# Substitutions in a nanobody designed against a DUF86 domain-containing protein

Target, a DUF86 domain-containing protein from Anaerolineae: MNERDKTRLADMLDAARTAVAFTVGRTRESLDSDLMFTFAAVRAIEIVGEAAAQVSQPAREQLNHIPWHNIIGMRNRIVHEYMNVDNDIVWEVLTRNLPFLIRQLEKFNSETDDIEPS

Starting nanobody (VHH): QVQLVESGGGLVQPGGSLRLSCAASGFTINDYAMGWFRQDPGKEREFVAALIAGVTVSAYADSVKGRFTISRDNAKNTLYLQMNNPKPEDTAVYYCARADTNENLMSASAYNYWGQGTQVTVSS

This is the structural model for those sequences.
Amino acid sequence: MNERDKTRLADMLDAARTAVAFTVGRTRESLDSDLMFTFAAVRAIEIVGEAAAQVSQPAREQLNHIPWHNIIGMRNRIVHEYMNVDNDIVWEVLTRNLPFLIRQLEKFNSETDDIEPS
Amino acid sequence: QVQLVESGGGLVQPGGSLRLSCAASGFTINDYAMGWFRQDPGKEREFVAALIAGVTVSAYADSVKGRFTISRDNAKNTLYLQMNNPKPEDTAVYYCARADTNENLMSASAYNYWGQGTQVTVSS
Repeated sequence: MNERDKTRLADMLDAARTAVAFTVGRTRESLDSDLMFTFAAVRAIEIVGEAAAQVSQPAREQLNHIPWHNIIGMRNRIVHEYMNVDNDIVWEVLTRNLPFLIRQLEKFNSETDDIEPS
Repeated sequence: QVQLVESGGGLVQPGGSLRLSCAASGFTINDYAMGWFRQDPGKEREFVAALIAGVTVSAYADSVKGRFTISRDNAKNTLYLQMNNPKPEDTAVYYCARADTNENLMSASAYNYWGQGTQVTVSS
């Protein structure tokens, strides 16, 4: 796994953690009543997808439990038009998909031997 | 039998540091959302910090952000609250708590099991 892939995985993890942290003290209904929360959540989800799209195919194969196609495409499932955000899908991403992604990335980090050239 | 036992409380000077521990027994700490709350006499319990089950995602009350850090040590089955730069208003009894889900974690009503509490006093 090269340094660019490691950077993109770290970006994914950081953004996913940020998005999930926004849900503490909030409910599904918060997405309907707090536009600042909704915008922040959607933007964090976009960052996860953008970083995931830049991870190489060999690295994706090494992390084959991650649903790469779904992660990269999350924004397109959420937003059809500027004012037409599907908050049920946003909540599902925040409370199911992103925690699963975080678990996979943290497990990989704890099990990863950085392969030293030496 | 689920038990939560807080320790590490005491007297601390403003600007110092103190680390609270919460030893968990009867369950695996990483499987559940965990939180810290605090309470002054005559007041309601106030949210301090929470960790999401199974991941290293935390959230904090605004009054403690940047000063307190919640963490867990899975090998010791122990939750921690690192209190840096405490202020006199942080004086309270601190409680460790476990929730069965990750929902509504800033509310004390989300938590089903509580420790006995440990007193933290920040001198004026």

The site was mostly helical, with V24 and G25 in an adjoining loop. In CDR2 of the binder, I52 and A59 rested on target V24, V55 on I102 and R103, and V57 on R17, V20 and A21, while T56 hydrogen-bonded to R17 and E106. Binder M106, in CDR3, covered target V24 and G25.

All structures and effects on binding were computed, not measured. Each design was made from and compared with the best one so far, called the template. Residues are numbered sequentially along each chain, not by an antibody scheme.

## 1. V57Q

Binder V57 lay against target R17, V20 and A21. Replacing it with glutamine was predicted to be deleterious, and the template was kept. The variant had no reliable pose, but a longer, polar side chain probably suited the small hydrophobic V20 and A21 poorly.

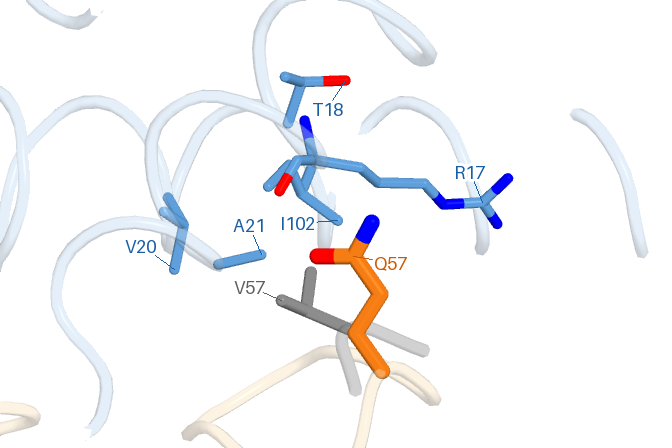
V57Q near target R17, V20 and A21, with the old side chain in gray, the new one in orange and target residues in blue. These views use one predicted model apiece and draw its polar contacts as dashes; the text follows the consensus of the predictions, so the two can differ.

## 2. A59L

The methyl group of binder A59 contacted target V24. With leucine, the nanobody was less likely to bind, by the model, and the substitution was dropped. Its placement was uncertain. Leucine is also hydrophobic, so its extra bulk was the likelier problem.

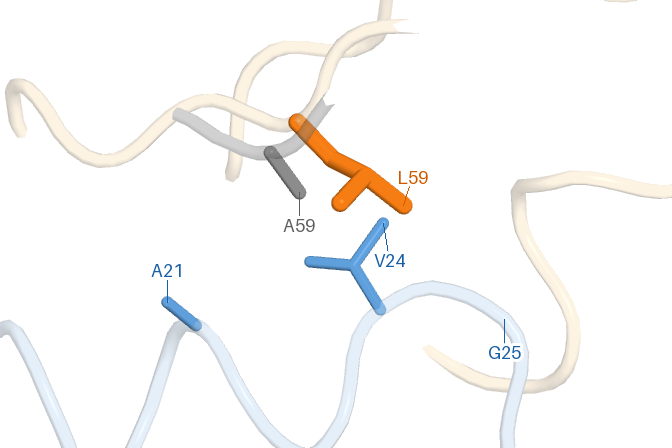
A59L with target A21, V24 and G25.

## 3. L105G

Binder L105, in CDR3, only grazed target V24 and G25. Glycine gave a predicted loss, so leucine stayed. The model could not place this variant with confidence. Removing the side chain may have loosened the loop that carries binder M106.

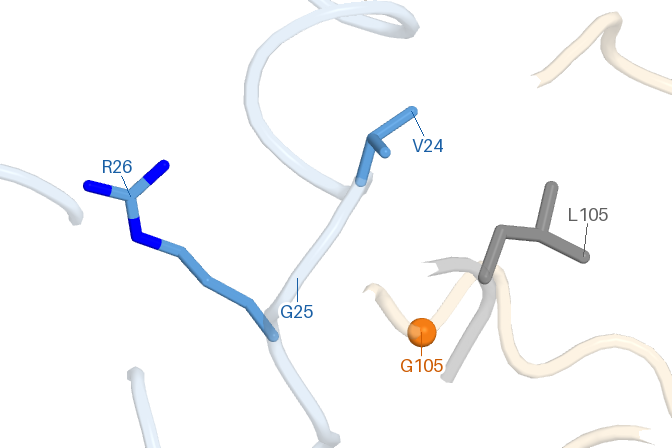
L105G with target V24, G25 and R26.

## 4. V55N

In CDR2, binder V55 sat against target I102 and R103. The modelled interaction got weaker with asparagine, which was not retained. No dependable pose emerged. A polar amide was plausibly a poor partner for I102 and the aliphatic stem of R103.

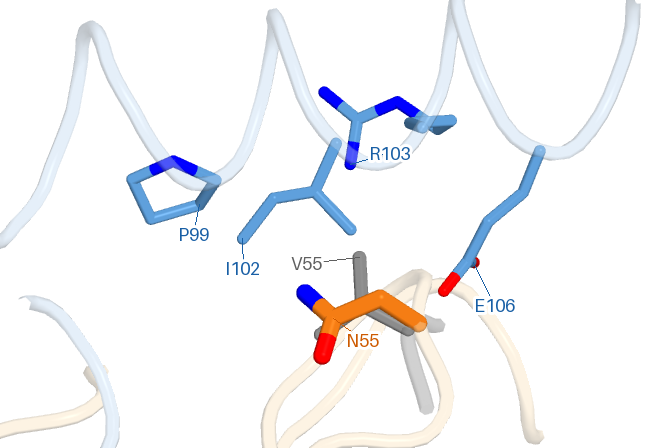
V55N with target P99, I102, R103 and E106.

## 5. I52W

Binder I52 made a hydrophobic contact with target V24. Tryptophan was predicted to weaken binding, leaving the template unchanged. The new contacts could not be established, though the fused rings may have been too large for the available space.

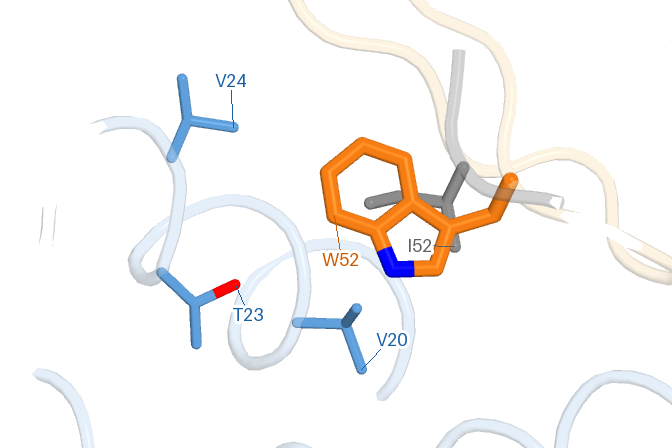
I52W with target V20, T23 and V24.

## 6. L105F

This design placed phenylalanine at binder L105, which lightly touched target V24 and G25. The substitution was predicted to be deleterious and was discarded. The binding geometry was unresolved. Since both removing and enlarging the side chain fared worse, leucine's particular shape may have mattered to CDR3.

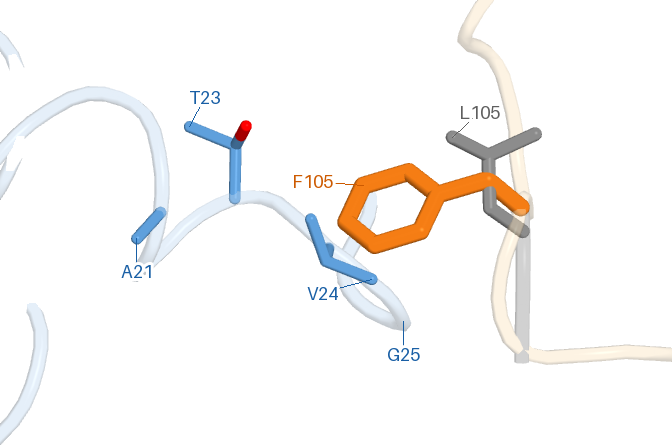
L105F overlaid on the template's pose, with target A21, T23, V24 and G25.

## 7. G54Y

Binder G54 made marginal contact with target R103 and E106. Tyrosine produced a predicted loss and was not carried forward. With no trustworthy pose, the cause was unclear, but a large ring may have crowded this part of CDR2.

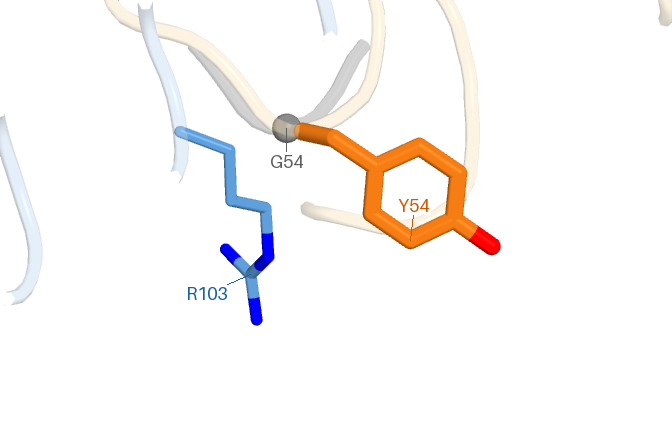
G54Y with target R103.

## 8. V55W

Tryptophan replaced binder V55, the residue against target I102 and R103. By the model, this variant was less likely to bind, and valine remained. Its position on the target was uncertain. Together with V55N, the result suggested that size mattered here as well as hydrophobicity.

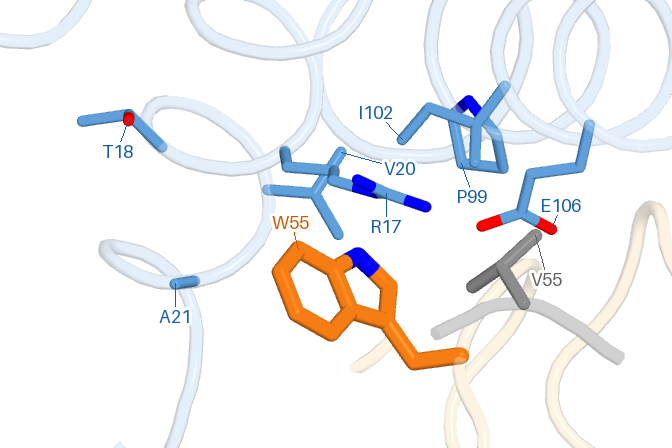
V55W with target R17, V20, P99, I102 and E106.

## 9. L105K

Binder L105, at the fringe of target V24 and G25, was changed to lysine. The modelled interaction weakened, and the template stood. Again the pose was unreliable. Leucine had now outperformed small, aromatic and charged replacements, which its slight contact did not explain, although a role in shaping CDR3 could.

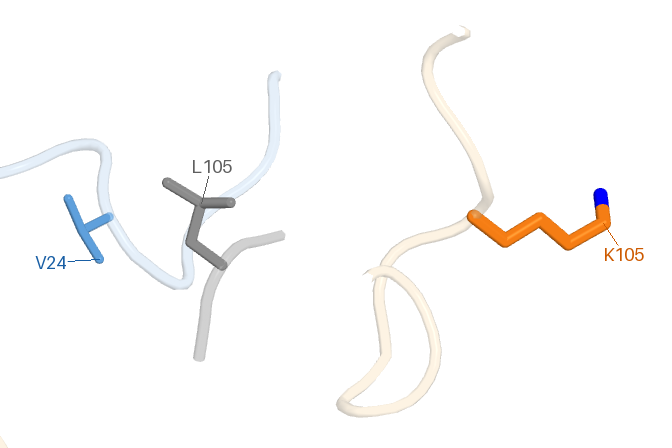
L105K overlaid on the template's pose, with target V24.

## 10. V55R

Arginine was introduced at binder V55, which contacted target I102 and R103. It was predicted to weaken binding and was set aside. The model settled on no convincing arrangement. A long, positive side chain would probably have fitted I102 badly and been repelled by R103.

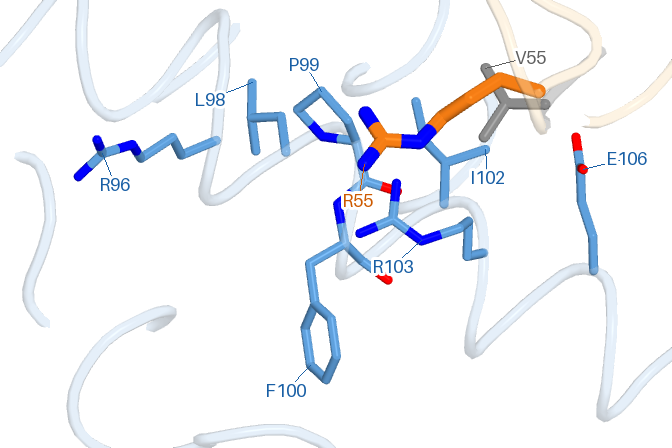
V55R overlaid on the template's pose, with target P99, I102, R103 and E106.

## 11. I52F

Binder I52, resting on target V24, was replaced by phenylalanine. This substitution was predicted to be beneficial, and the design became the template. F52 contacted V20 as well as V24. Its single ring apparently spanned both valines without the excess bulk of tryptophan.

Nearby, the hydrogen bond from binder T56 to target R17 gave way to one involving the backbone, and T56 no longer packed against E106, though it stayed hydrogen-bonded to it.

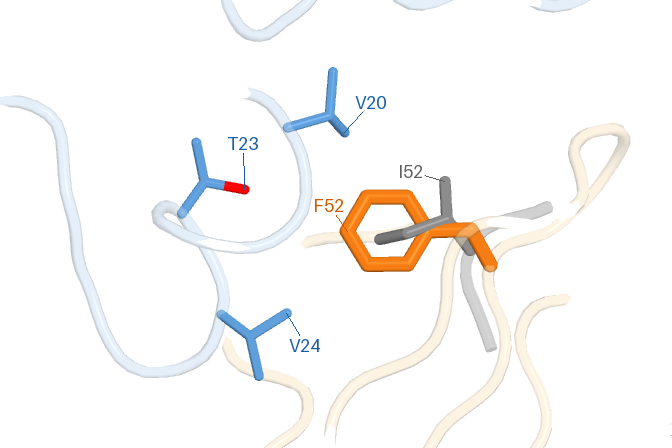
I52F with target V20, T23 and V24.

## 12. G54D

In the I52F template, binder G54 only brushed target R103. Aspartate gave a predicted gain, making I52F+G54D the template. D54 lay against R103 and formed a salt bridge with it. A short, negative side chain probably complemented the arginine in a way that bulky, neutral tyrosine could not.

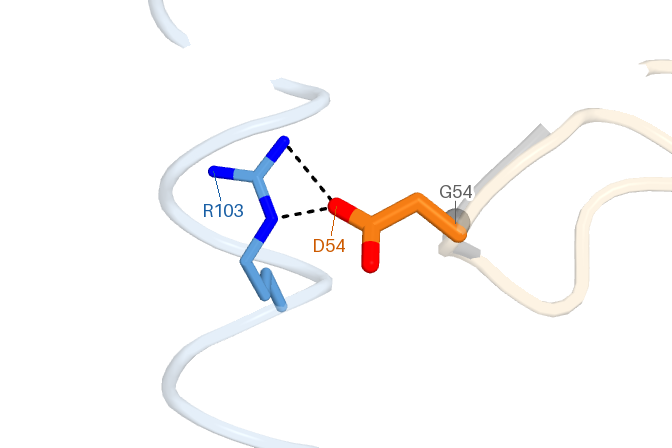
G54D with target R103.

## 13. V55I

Binder V55, still against target I102 and R103, was changed to isoleucine. The modelled interaction got stronger, and the substitution was carried forward. I55 kept those contacts and also reached P99. One extra carbon probably extended the hydrophobic contact while preserving valine's branching at the β-carbon.

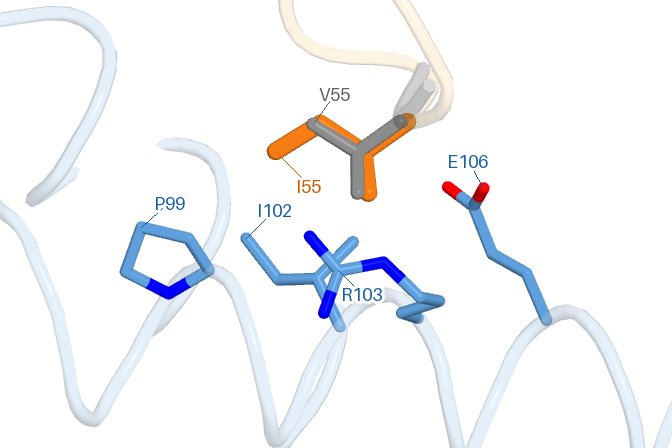
V55I with target P99, I102, R103 and E106.

## 14. F52I

Binder F52, which spanned target V20 and V24, was returned to isoleucine. The reversal was predicted to weaken binding, so F52 stayed. I52 retained V24 but lost V20, suggesting that the ring's longer reach still mattered alongside D54 and I55.

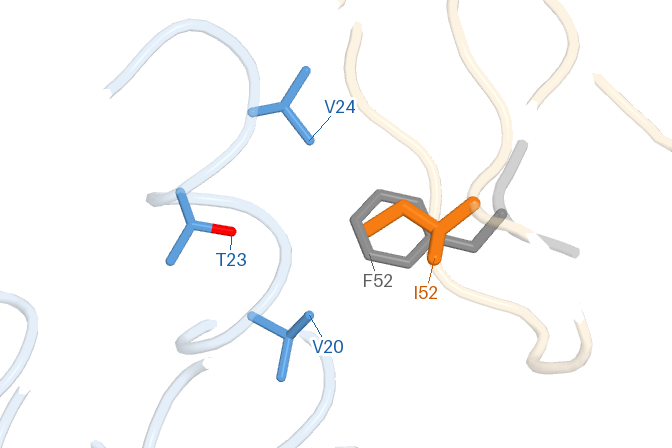
F52I with target V20, T23 and V24.

## 15. S107A

Binder S107, in CDR3, had no persistent contact with the target. Alanine was predicted to be neutral, and the template was retained. A107 made no steady contact either, so the lost hydroxyl seemed to have contributed little.

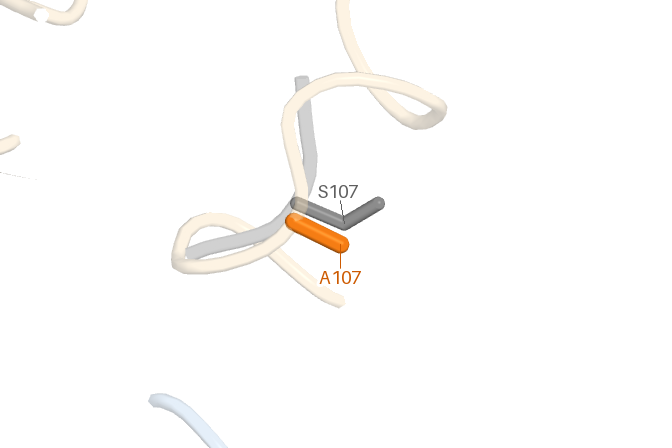
S107A, with no target residue close enough to be drawn.

## 16. S58G

In CDR2, binder S58 barely reached target A21. Glycine left predicted binding about the same and was not adopted. The faint contact with A21 persisted, implying that it did not depend on the serine side chain.

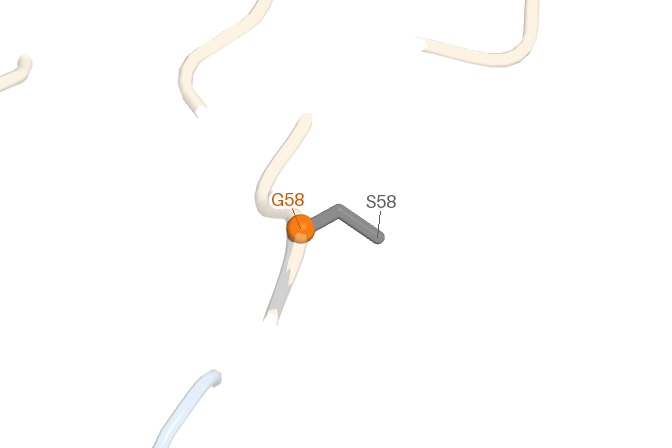
S58G, with no target residue near enough to be shown.

## 17. I55L

Binder I55, in contact with target P99, I102 and R103, was replaced by its isomer leucine. The result was a large predicted loss, and isoleucine was kept. L55 touched the same residues, so the contacts did not explain the difference. Leucine branches one carbon further out, which may have spoiled the fit or the local CDR2 conformation. All the unfavorable replacements at this position lacked the β-branch shared by valine and isoleucine.

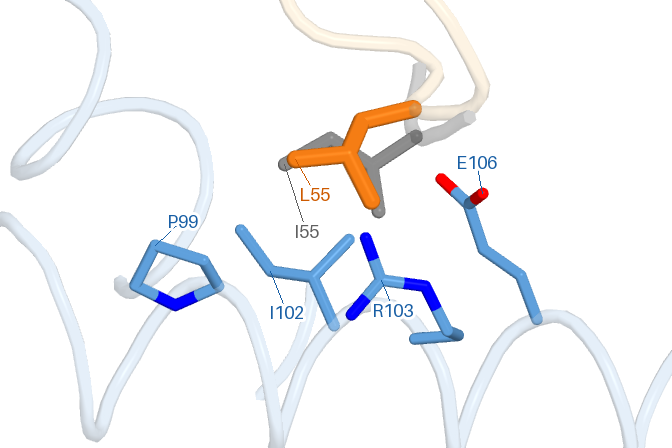
I55L with target P99, I102, R103 and E106.

## The best design and the target's preferences

The best design was I52F+G54D+V55I: QVQLVESGGGLVQPGGSLRLSCAASGFTINDYAMGWFRQDPGKEREFVAALFADITVSAYADSVKGRFTISRDNAKNTLYLQMNNPKPEDTAVYYCARADTNENLMSASAYNYWGQGTQVTVSS

It was far more likely to bind than the starting nanobody, by the model, although its predicted interface was only moderately confident.

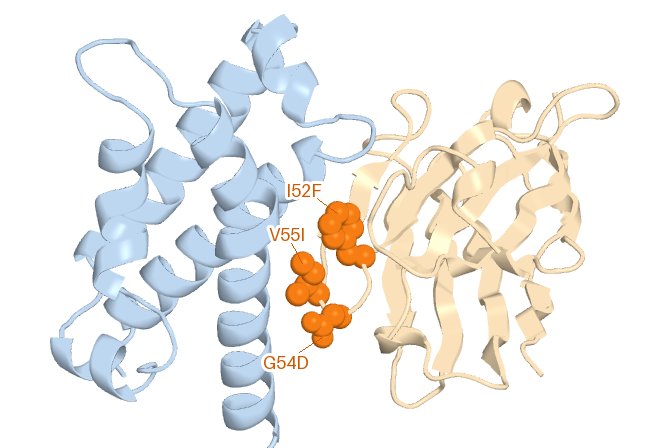
The final complex, with the target in pale blue, the binder in pale orange and side chains that differ from the start as orange spheres.

The predictions favored an interface carried mainly by CDR2, with closely sized hydrophobic side chains and a complementary charge. At binder position 52, they preferred phenylalanine across target V20 and V24. At 54, they favored aspartate paired with R103. At 55, they favored a β-branched aliphatic residue, best isoleucine, against P99, I102 and R103.

Binder V57, on target R17, V20 and A21, and binder A59, on V24, appeared to need compact hydrophobic side chains, though each was challenged only once. Binder T56 hydrogen-bonded to target R17 and E106, and binder M106 covered V24 and G25, but neither was varied. Binder positions 58 and 107 tolerated the small changes tried.

The predictions argued against oversized residues at binder positions 52, 54 and 59, glutamine at 57, and polar, charged or bulky residues, or even leucine, at 55. They also favored keeping L105, despite its slight contact with the target.